Scientist: The target is an acyl carrier protein from an unclassified Streptomyces: MDSMRIDTDRATRRALIRDVAVAIFSAEPAAVEAATDFEKDLDVDSLLAVEFVVELESVLGVPLHVDQIPALMAGLDGAYDTVAETAGW

The starting nanobody, numbered sequentially, is: QVQLVQSGGGLVQAGGSLRLSCAASVRLSELINIGWYRQAPGKQRELVADIFLSGRTKYADSGKGRFTISRDNAKNTVYLQMNRLKPEDTAVYYCHARIITEGGLEAWGQGTQVTVSS

A model of the two together, with the target as the first chain:
């Protein structure tokens, strides 16, 4: 039960991060899913990266810092792991 | 299920103004973003304006400086003020939102025709 709930929460939260990335980067969901480096794969510049951090904070309620941008740009799994570590998920 | 109910639109002379409204069936704080797309005959649907949960806004170049998106959180409603309208703005305008809940859920309004003459 709790293990199954934790897995569902991960999928839900990961999908939220994807949806923010789709909206901020103006990218297709499949391209966001496939990217391993948002800056290179999706042409994300430093301004968009900061905007992504700001919107992730708003959507997830997790305090993030610009120093975390490199980890947050390392694809969805990298972004998830960074947010999860910060949030204590 | 999130519903987006649009109002406004219609026929207006070039140089005129219109305000579109979009009322959500949920609090705007439950949305990642909400805004408008438009589609002219024979063209792809394109972003017009977005407002994000943080309050940040994005505008397509075609309407930048002429269009303003705003929100009234108490009324769960967003507005698109369109000024100095041109015939090129003629399209069906769709309200669109991404929902914070699971599954990458999106909602679309029913569409409203905007026709800019002469």
């Amino acid at each position: 039960m709790d293990s199954m709930r934790i897995d569902t929460d991960r999928a839900t939260r990961r999908a939220l991060i994807r949806d923010v990335a789709v909206a901020i980067f103006s990218a297709e969901p499949a391209a966001v899913e496939a990217a391993t480096d948002f800056e290179k794969d999706l042409d994300v510049d430093s301004l968009l990266a900061v905007e992504f951090v700001v919107e992730l904070e708003s959507v997830l309620g997790v305090p993030l810092h610009v120093d975390q941008i490199p980890a947050l740009m390392a694809g969805l799994d990298g972004a998830y792991d960074t947010v999860a570590e910060t949030a204590g998920w | 299920q999130v519903q987006l109910v649009q109002s406004g639109g219609g026929l207006v002379q070039a140089g005129g103004s219109l305000r579109l409204s979009c009322a959500a069936s949920v609090r705007l704080s439950e949305l990642i973003n909400i805004g408008w797309y438009r589609q002219a005959p024979g063209k792809q649907r394109e972003l017009v304006a977005d407002i994000f949960l943080s309050g940040r806004t994005k505008y397509a170049d075609s309407g930048k400086g002429r269009f303003t998106i705003s929100r009234d959180n108490a009324k769960n409603t967003v507005y698109l003020q369109m000024n100095r309208l041109k015939p090129e703005d003629t399209a069906v305008y769709y309200c669109h939102a991404r929902i914070i809940t699971e599954g990458g859920l999106e909602a679309w309004g029913q569409g409203t025709q905007v026709t800019v003459s002469s």

Colleague: Every structure and outcome here is a model's prediction, with no binding measured.

Scientist: The first round makes Asn33→Thr in CDR1 and Thr101→Leu in CDR3. Asn33 grazes target Ala23, and Thr101 has no steady contact. What happens?

Colleague: The variant is a poorer predicted binder. Leu101 reaches target Leu16, but binder Ile32 loses target Val20 and Val59, and binder Leu53 loses target Ser58. The new hydrophobic contact may not repay those losses.

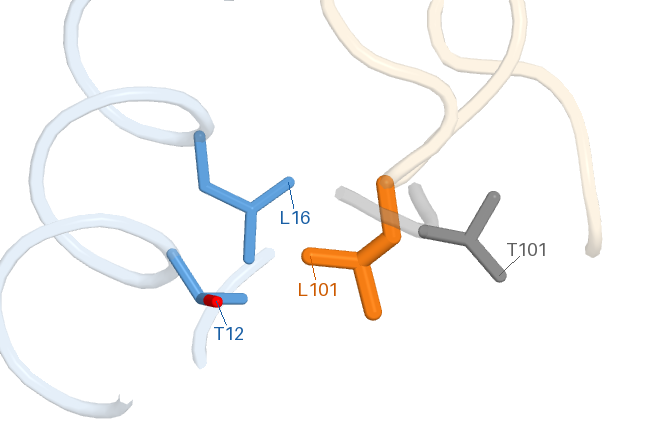
Thr101→Leu beside target Thr12 and Leu16, with the old side chain gray, the new one orange and target residues blue. Here and below, any dashes link polar atoms that lie close in one sampled model; only those that persist from model to model count as bonds in the text.

Scientist: What about Leu53→Val in CDR2 with Leu105→Ile in CDR3? Leu53 rests against target Ser58 and Val59, while Leu105 brushes Asp19.

Colleague: The pair is predicted to be neutral, so we keep the original. The shorter Val53 retains only target Ser58, and Ile105 has no steady partner, suggesting the lost contacts are dispensable here.

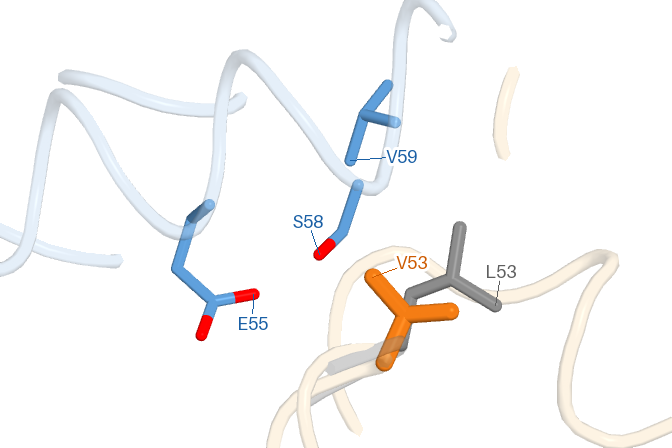
Leu53→Val near target Glu55, Ser58 and Val59.

Scientist: Next are Arg98→Tyr and Ile99→Asn in CDR3, where Arg98 lies against target Ala23 and Ile99 skims Asp19.

Colleague: Together they are predicted to be strongly deleterious. Tyr98 shifts to target Asp19, Asn99 makes no steady contact, and binder Lys58 loses its hydrogen bond to the target's Ile24 backbone. Removing a positive charge near an acidic surface may contribute.

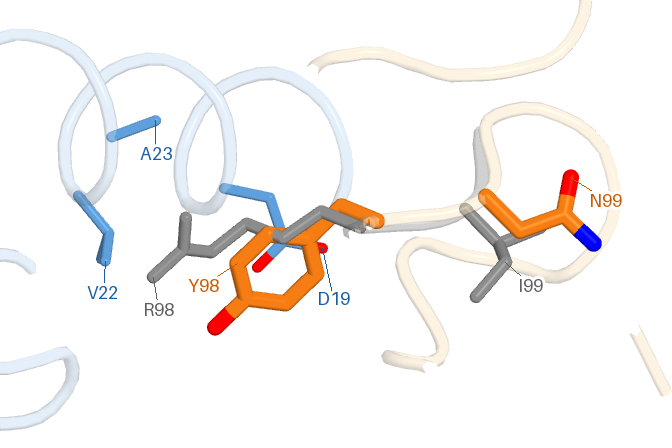
Arg98→Tyr and Ile99→Asn with target Asp19, Val22 and Ala23.

Scientist: And Phe52→Arg with Ser54→Arg in CDR2? Phe52 covers target Ala23, Ile24 and Glu55, and Ser54 hydrogen-bonds to Glu55.

Colleague: That is a much poorer predicted binder, with no reliable placement on the target. Although arginine complements glutamate, two long, charged side chains probably fit badly where a nonpolar ring and a small hydroxyl sat.

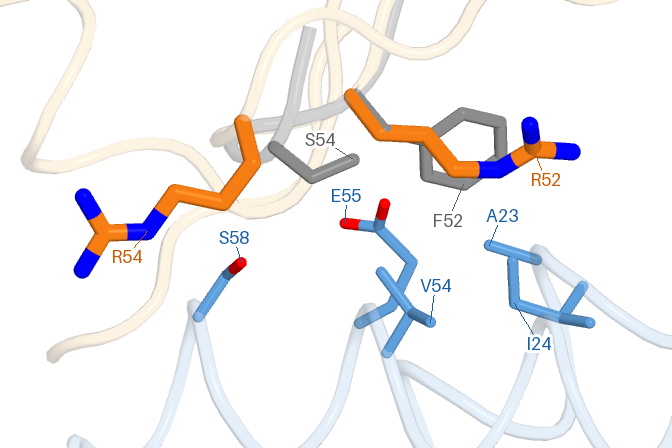
Phe52→Arg and Ser54→Arg overlaid on the earlier pose, with target Ala23, Ile24 and Glu55.

Scientist: How do Glu30→Asp in CDR1 and Ile99→Pro fare? Glu30 has no steady contact, and Ile99 only skims target Asp19.

Colleague: They give a better predicted binder, which becomes the working design. Neither new residue steadily touches the target, so contacts don't explain it. Proline might stiffen CDR3 usefully.

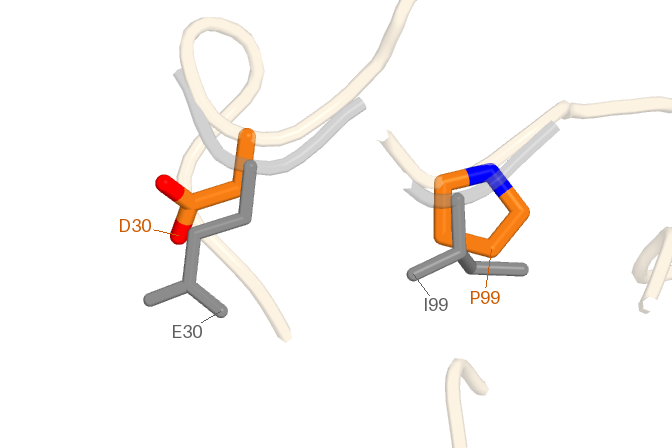
Glu30→Asp and Ile99→Pro, with no target residue close enough to show.

Scientist: Then Ile32→His in CDR1 with Gly104→Trp in CDR3? Ile32 nestles among target Leu16, Asp19, Val20 and Val59, and the Gly104 backbone hydrogen-bonds to Asp19.

Colleague: The predicted effect is severely deleterious, and the docking becomes uncertain. Polar histidine may suit that largely hydrophobic patch poorly, or tryptophan may crowd the loop.

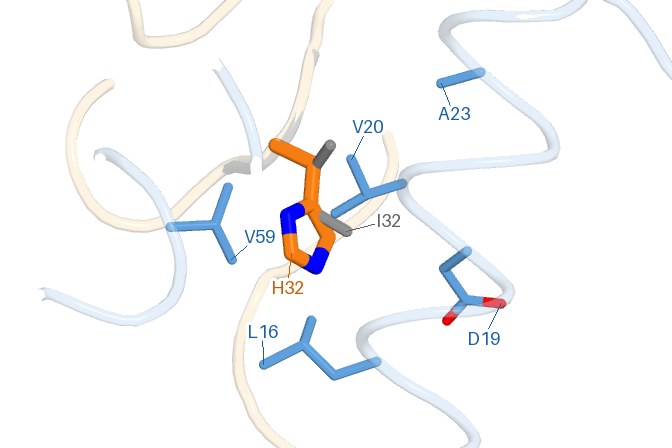
Ile32→His overlaid on the earlier pose, with target Leu16, Asp19, Val20 and Val59.

Scientist: Consider Phe52→Met and Arg56→Lys in CDR2. Phe52 sits on target Ala23, Ile24 and Glu55, and Arg56 leans on Glu51.

Colleague: This pair is predicted to be beneficial and joins the working design. Met52 keeps all three partners, and Lys56 forms a salt bridge with target Glu51. Binder Asn33 now presses on target Ala23 as binder Arg98 eases away, and binder Ser54 settles against target Val54 and Glu55. Flexible methionine may allow closer seating, though the credit can't be divided.

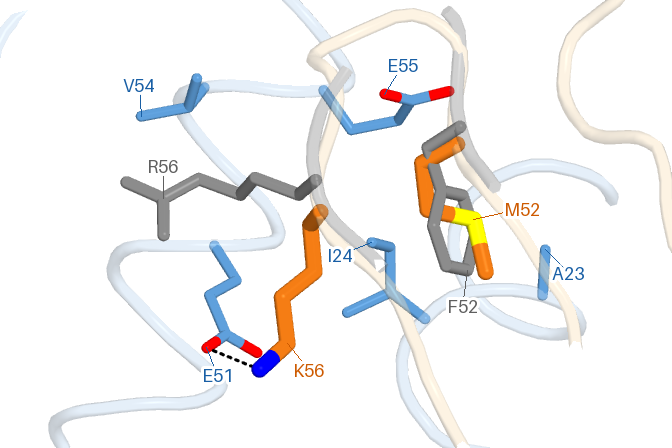
Phe52→Met and Arg56→Lys with target Ala23, Ile24, Glu51 and Glu55.

Scientist: What of Leu53→Phe with Lys56→Arg? Leu53 touches target Ser58 and Val59 and bonds to Glu55 through its backbone, while Lys56 pairs with Glu51.

Colleague: The result is a poorer predicted binder. Those interactions largely survive, but binder Ile32, Met52 and Ser54 lose target Val59, Ala23 and Val54, respectively. The larger side chains may push their neighbours away.

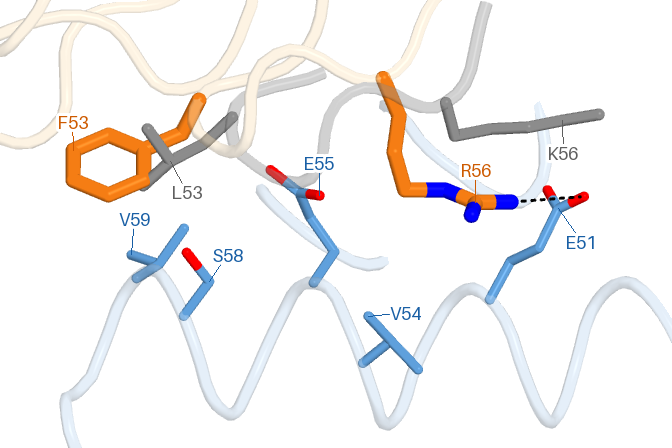
Leu53→Phe and Lys56→Arg with target Glu51, Glu55, Ser58 and Val59.

Scientist: Suppose we take Leu53→His and Gly104→Ser, with Leu53 on those same partners and Gly104 bonded to target Asp19.

Colleague: Predicted binding is about unchanged, and neither is kept. His53 adds a hydrogen bond to target Ser58, and binder Lys58 gains a salt bridge to Glu51. However, Ser104 loses the Asp19 bond and some packing disappears elsewhere, so gains and losses plausibly cancel.

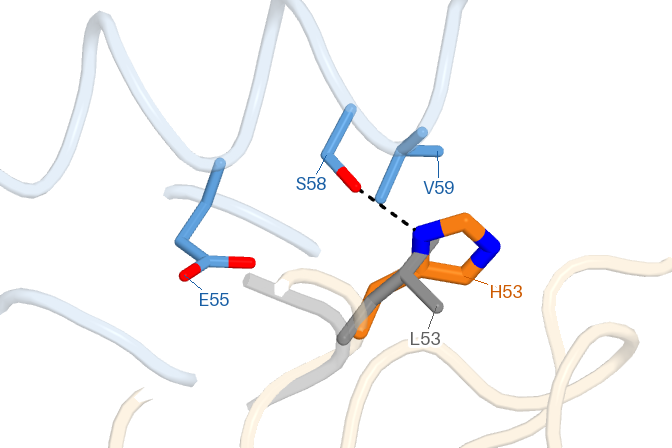
Leu53→His beside target Glu55, Ser58 and Val59.

Scientist: Now Asn33→Met and CDR2's Lys58→Leu. Asn33 contacts target Ala23, while Lys58 hydrogen-bonds to Ser26 and the backbones of Ala23 and Ile24.

Colleague: These are predicted to be deleterious. The nanobody docks differently, with Met33 on target Val54 and Leu58 on Val20, Glu55 and Val59. Leucine cannot replace lysine's side-chain hydrogen bonds, which may help set the orientation.

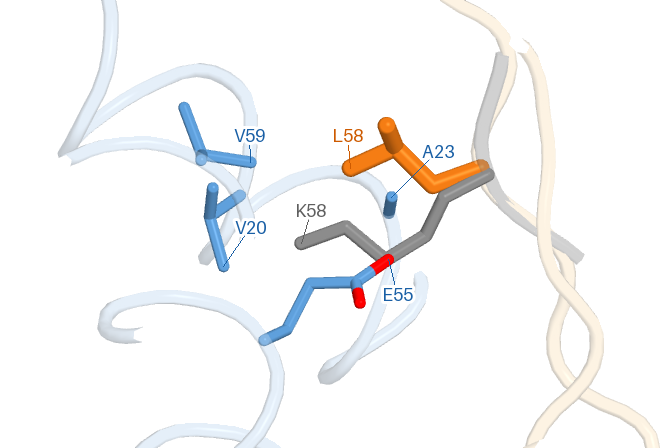
Lys58→Leu with target Val20, Ala23, Glu55 and Val59, the old binder overlaid on the new pose.

Scientist: How about Ser54→Pro with Arg98→His? Ser54 touches target Val54 and bonds to Glu55 through backbone and side chain. Arg98 grazes Asp19, Val22 and Ala23.

Colleague: A far poorer predicted binder emerges, lacking a dependable pose. Proline has neither a hydroxyl nor a backbone NH, so it probably forfeits the Glu55 bonds, though His98 may also matter.

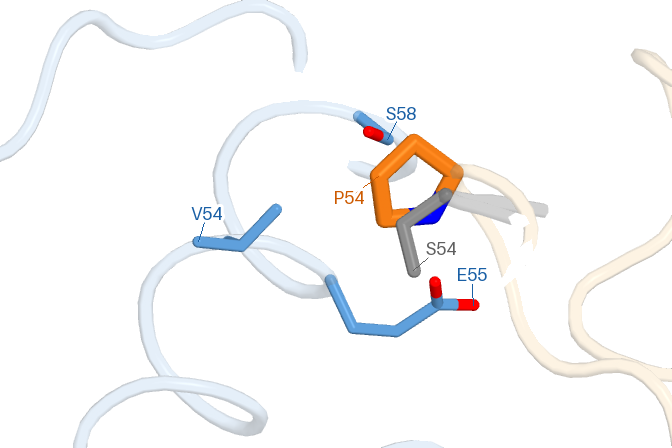
Ser54→Pro overlaid on the earlier pose, with target Val54, Glu55 and Ser58.

Scientist: And Asn33→Ser with Leu53→Ile? Asn33 meets target Ala23, and Leu53 engages Glu55, Ser58 and Val59.

Colleague: The combination is predicted to be highly deleterious. Both new residues only brush those partners, the backbone bond from position 53 disappears, and binder Ser54 loses its packing. Branching at 53 is an incomplete explanation, since valine was tolerated earlier. The shorter residue at 33 may share responsibility.

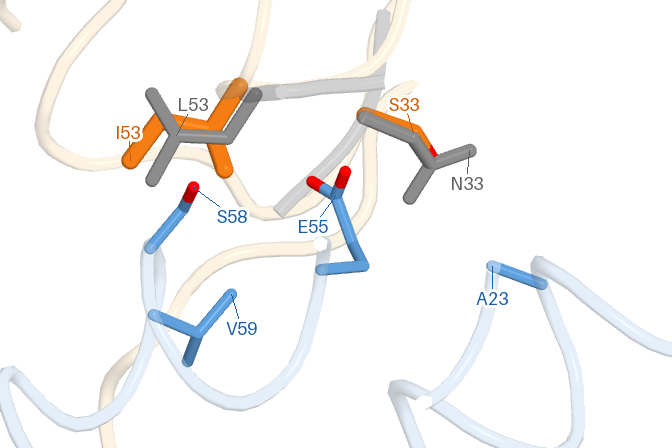
Leu53→Ile and Asn33→Ser with target Ala23, Glu55, Ser58 and Val59.

Scientist: What follows from Lys56→Asn and CDR3's Glu102→Gly? Lys56 has its salt bridge to target Glu51, and Glu102 has no steady contact.

Colleague: We get a better predicted binder, and both enter the working design. Asn56 merely grazes target Glu51, but binder Lys58 takes over the salt bridge and rests on Ile24, giving up its Ala23 and Ser26 bonds. Binder Arg98 regains target Ala23, while Ile32 loses Leu16. Gly102 lightly touches the target helix from Thr12 to Asp19, so removing glutamate may relieve repulsion near Asp19.

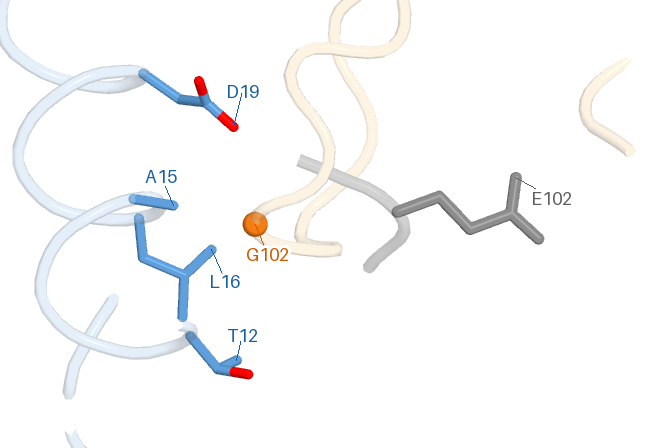
Glu102→Gly with target Thr12, Ala15, Leu16 and Asp19, the old binder overlaid on the new pose.

Scientist: Take Ser54→Met with CDR3's Ile100→Gln. Ser54 holds target Val54 and Glu55, and Ile100 lies against Leu16 and Val59.

Colleague: They are predicted to be very deleterious, leaving no trustworthy pose. Methionine removes the hydroxyl that bonds to Glu55, and glutamine puts a polar group on a hydrophobic patch. Either could be responsible.

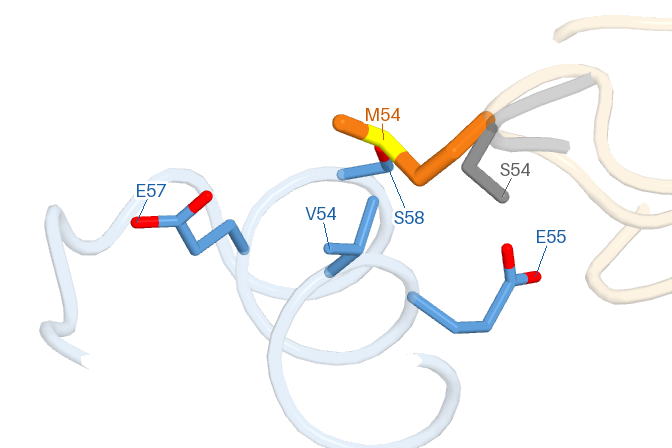
Ser54→Met overlaid on the earlier pose, with target Val54, Glu55 and Ser58.

Scientist: What about Lys58→Asn and Thr101→Asp? Lys58 links target Glu51 and Ile24, while Thr101 skims Thr12 and Leu16.

Colleague: This is a markedly poorer predicted binder. Asn58 hardly reaches target Glu51, and Asp101 has no steady partner. Binder Gly103 gains a backbone bond to target Arg18, and binder Ile32 trades Val59 for Leu16, but that seemingly cannot replace lysine's reach and charge.

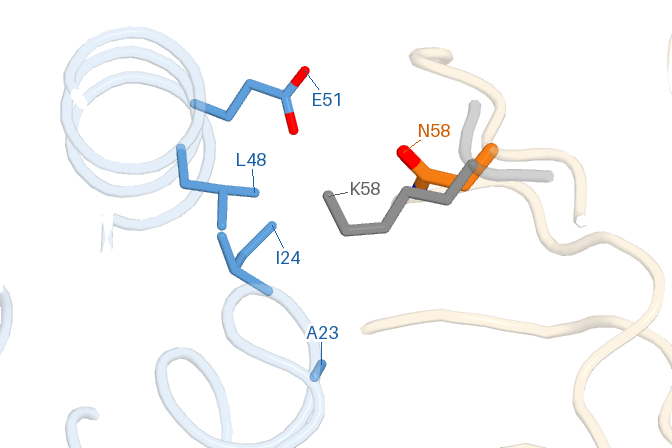
Lys58→Asn near target Ala23, Ile24, Leu48 and Glu51.

Scientist: And Ser54→Thr with Gly102→Asn? Ser54 engages target Val54 and Glu55, and Gly102 brushes the helix around Leu16.

Colleague: The prediction is deleterious. Thr54 preserves both Glu55 hydrogen bonds, but Asn102 has no steady contact and binder Arg98 loses target Ala23. The loop may need glycine to approach closely, though threonine's extra methyl could also cost something.

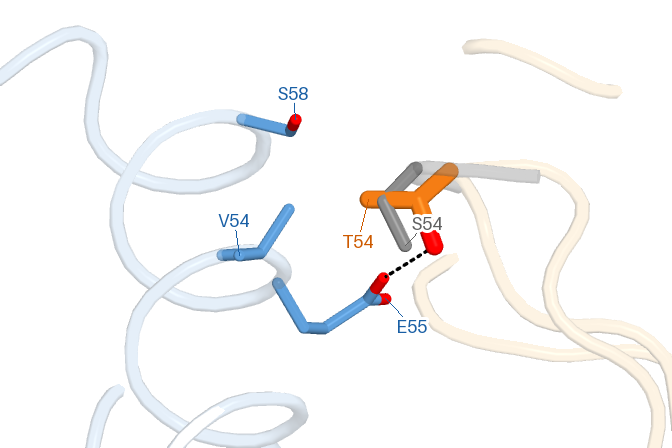
Ser54→Thr beside target Val54, Glu55 and Ser58.

Scientist: How do Thr101→Ser and Gly104→Leu fare? Thr101 grazes target Thr12 and Leu16, and Gly104 bonds to Asp19.

Colleague: They make a much poorer predicted binder. Ser101 only brushes the target, and Leu104 exchanges the Asp19 bond for contact with target Arg18 and Pro29. Binder Ser54 and Lys58 also lose packing. Since serine at 104 was tolerated without that bond, bulk is the likelier problem.

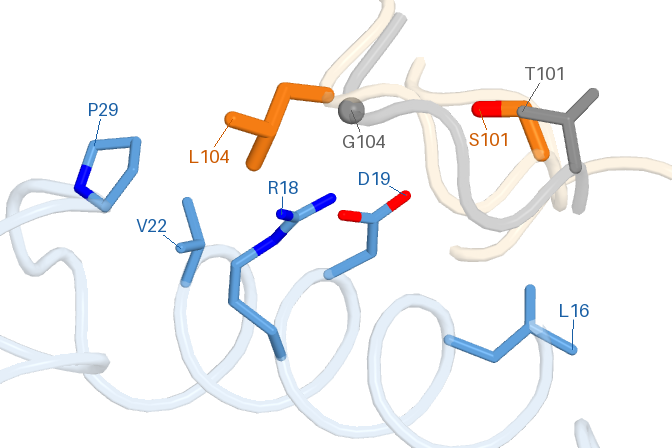
Gly104→Leu and Thr101→Ser with target Leu16, Arg18, Asp19 and Pro29.

Scientist: Which design comes out best?

Colleague: The one carrying Glu30→Asp, Phe52→Met, Arg56→Asn, Ile99→Pro and Glu102→Gly. It is a far better predicted binder than the start, with a confidently modelled interface: QVQLVQSGGGLVQAGGSLRLSCAASVRLSDLINIGWYRQAPGKQRELVADIMLSGNTKYADSGKGRFTISRDNAKNTVYLQMNRLKPEDTAVYYCHARPITGGGLEAWGQGTQVTVSS

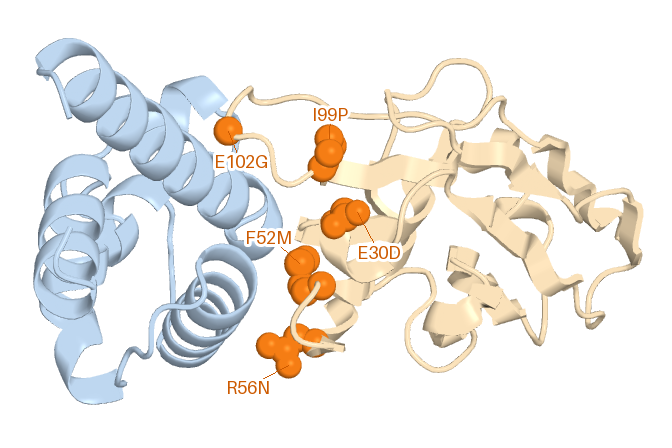
The final complex, with the target pale blue, the binder pale orange and side chains that differ from the start as orange spheres.

Scientist: So what does this target want from a binder?

Colleague: Substitutions came in pairs, so individual preferences are inferences. The predictions favor hydrophobic side chains on the target's helices: binder Ile32 and Ile100 over target Leu16, Val20 and Val59, and Met52 over Ala23 and Ile24, with binder Asn33 and Arg98 also meeting Ala23.

The acidic residues seem to want well-placed partners. Target Glu55 takes hydrogen bonds from small binder Ser54 and the Leu53 backbone. Target Glu51 pairs with binder Lys58, which also bonds to the Ile24 backbone, so position 56 need not be charged. In CDR3, the predictions favor Pro99, glycine at 102 and a small residue at 104, near target Asp19.

They argue against polar replacements at binder positions 32 and 100, bulk at 54 or 104, proline at 54, and giving up Lys58 or Arg98.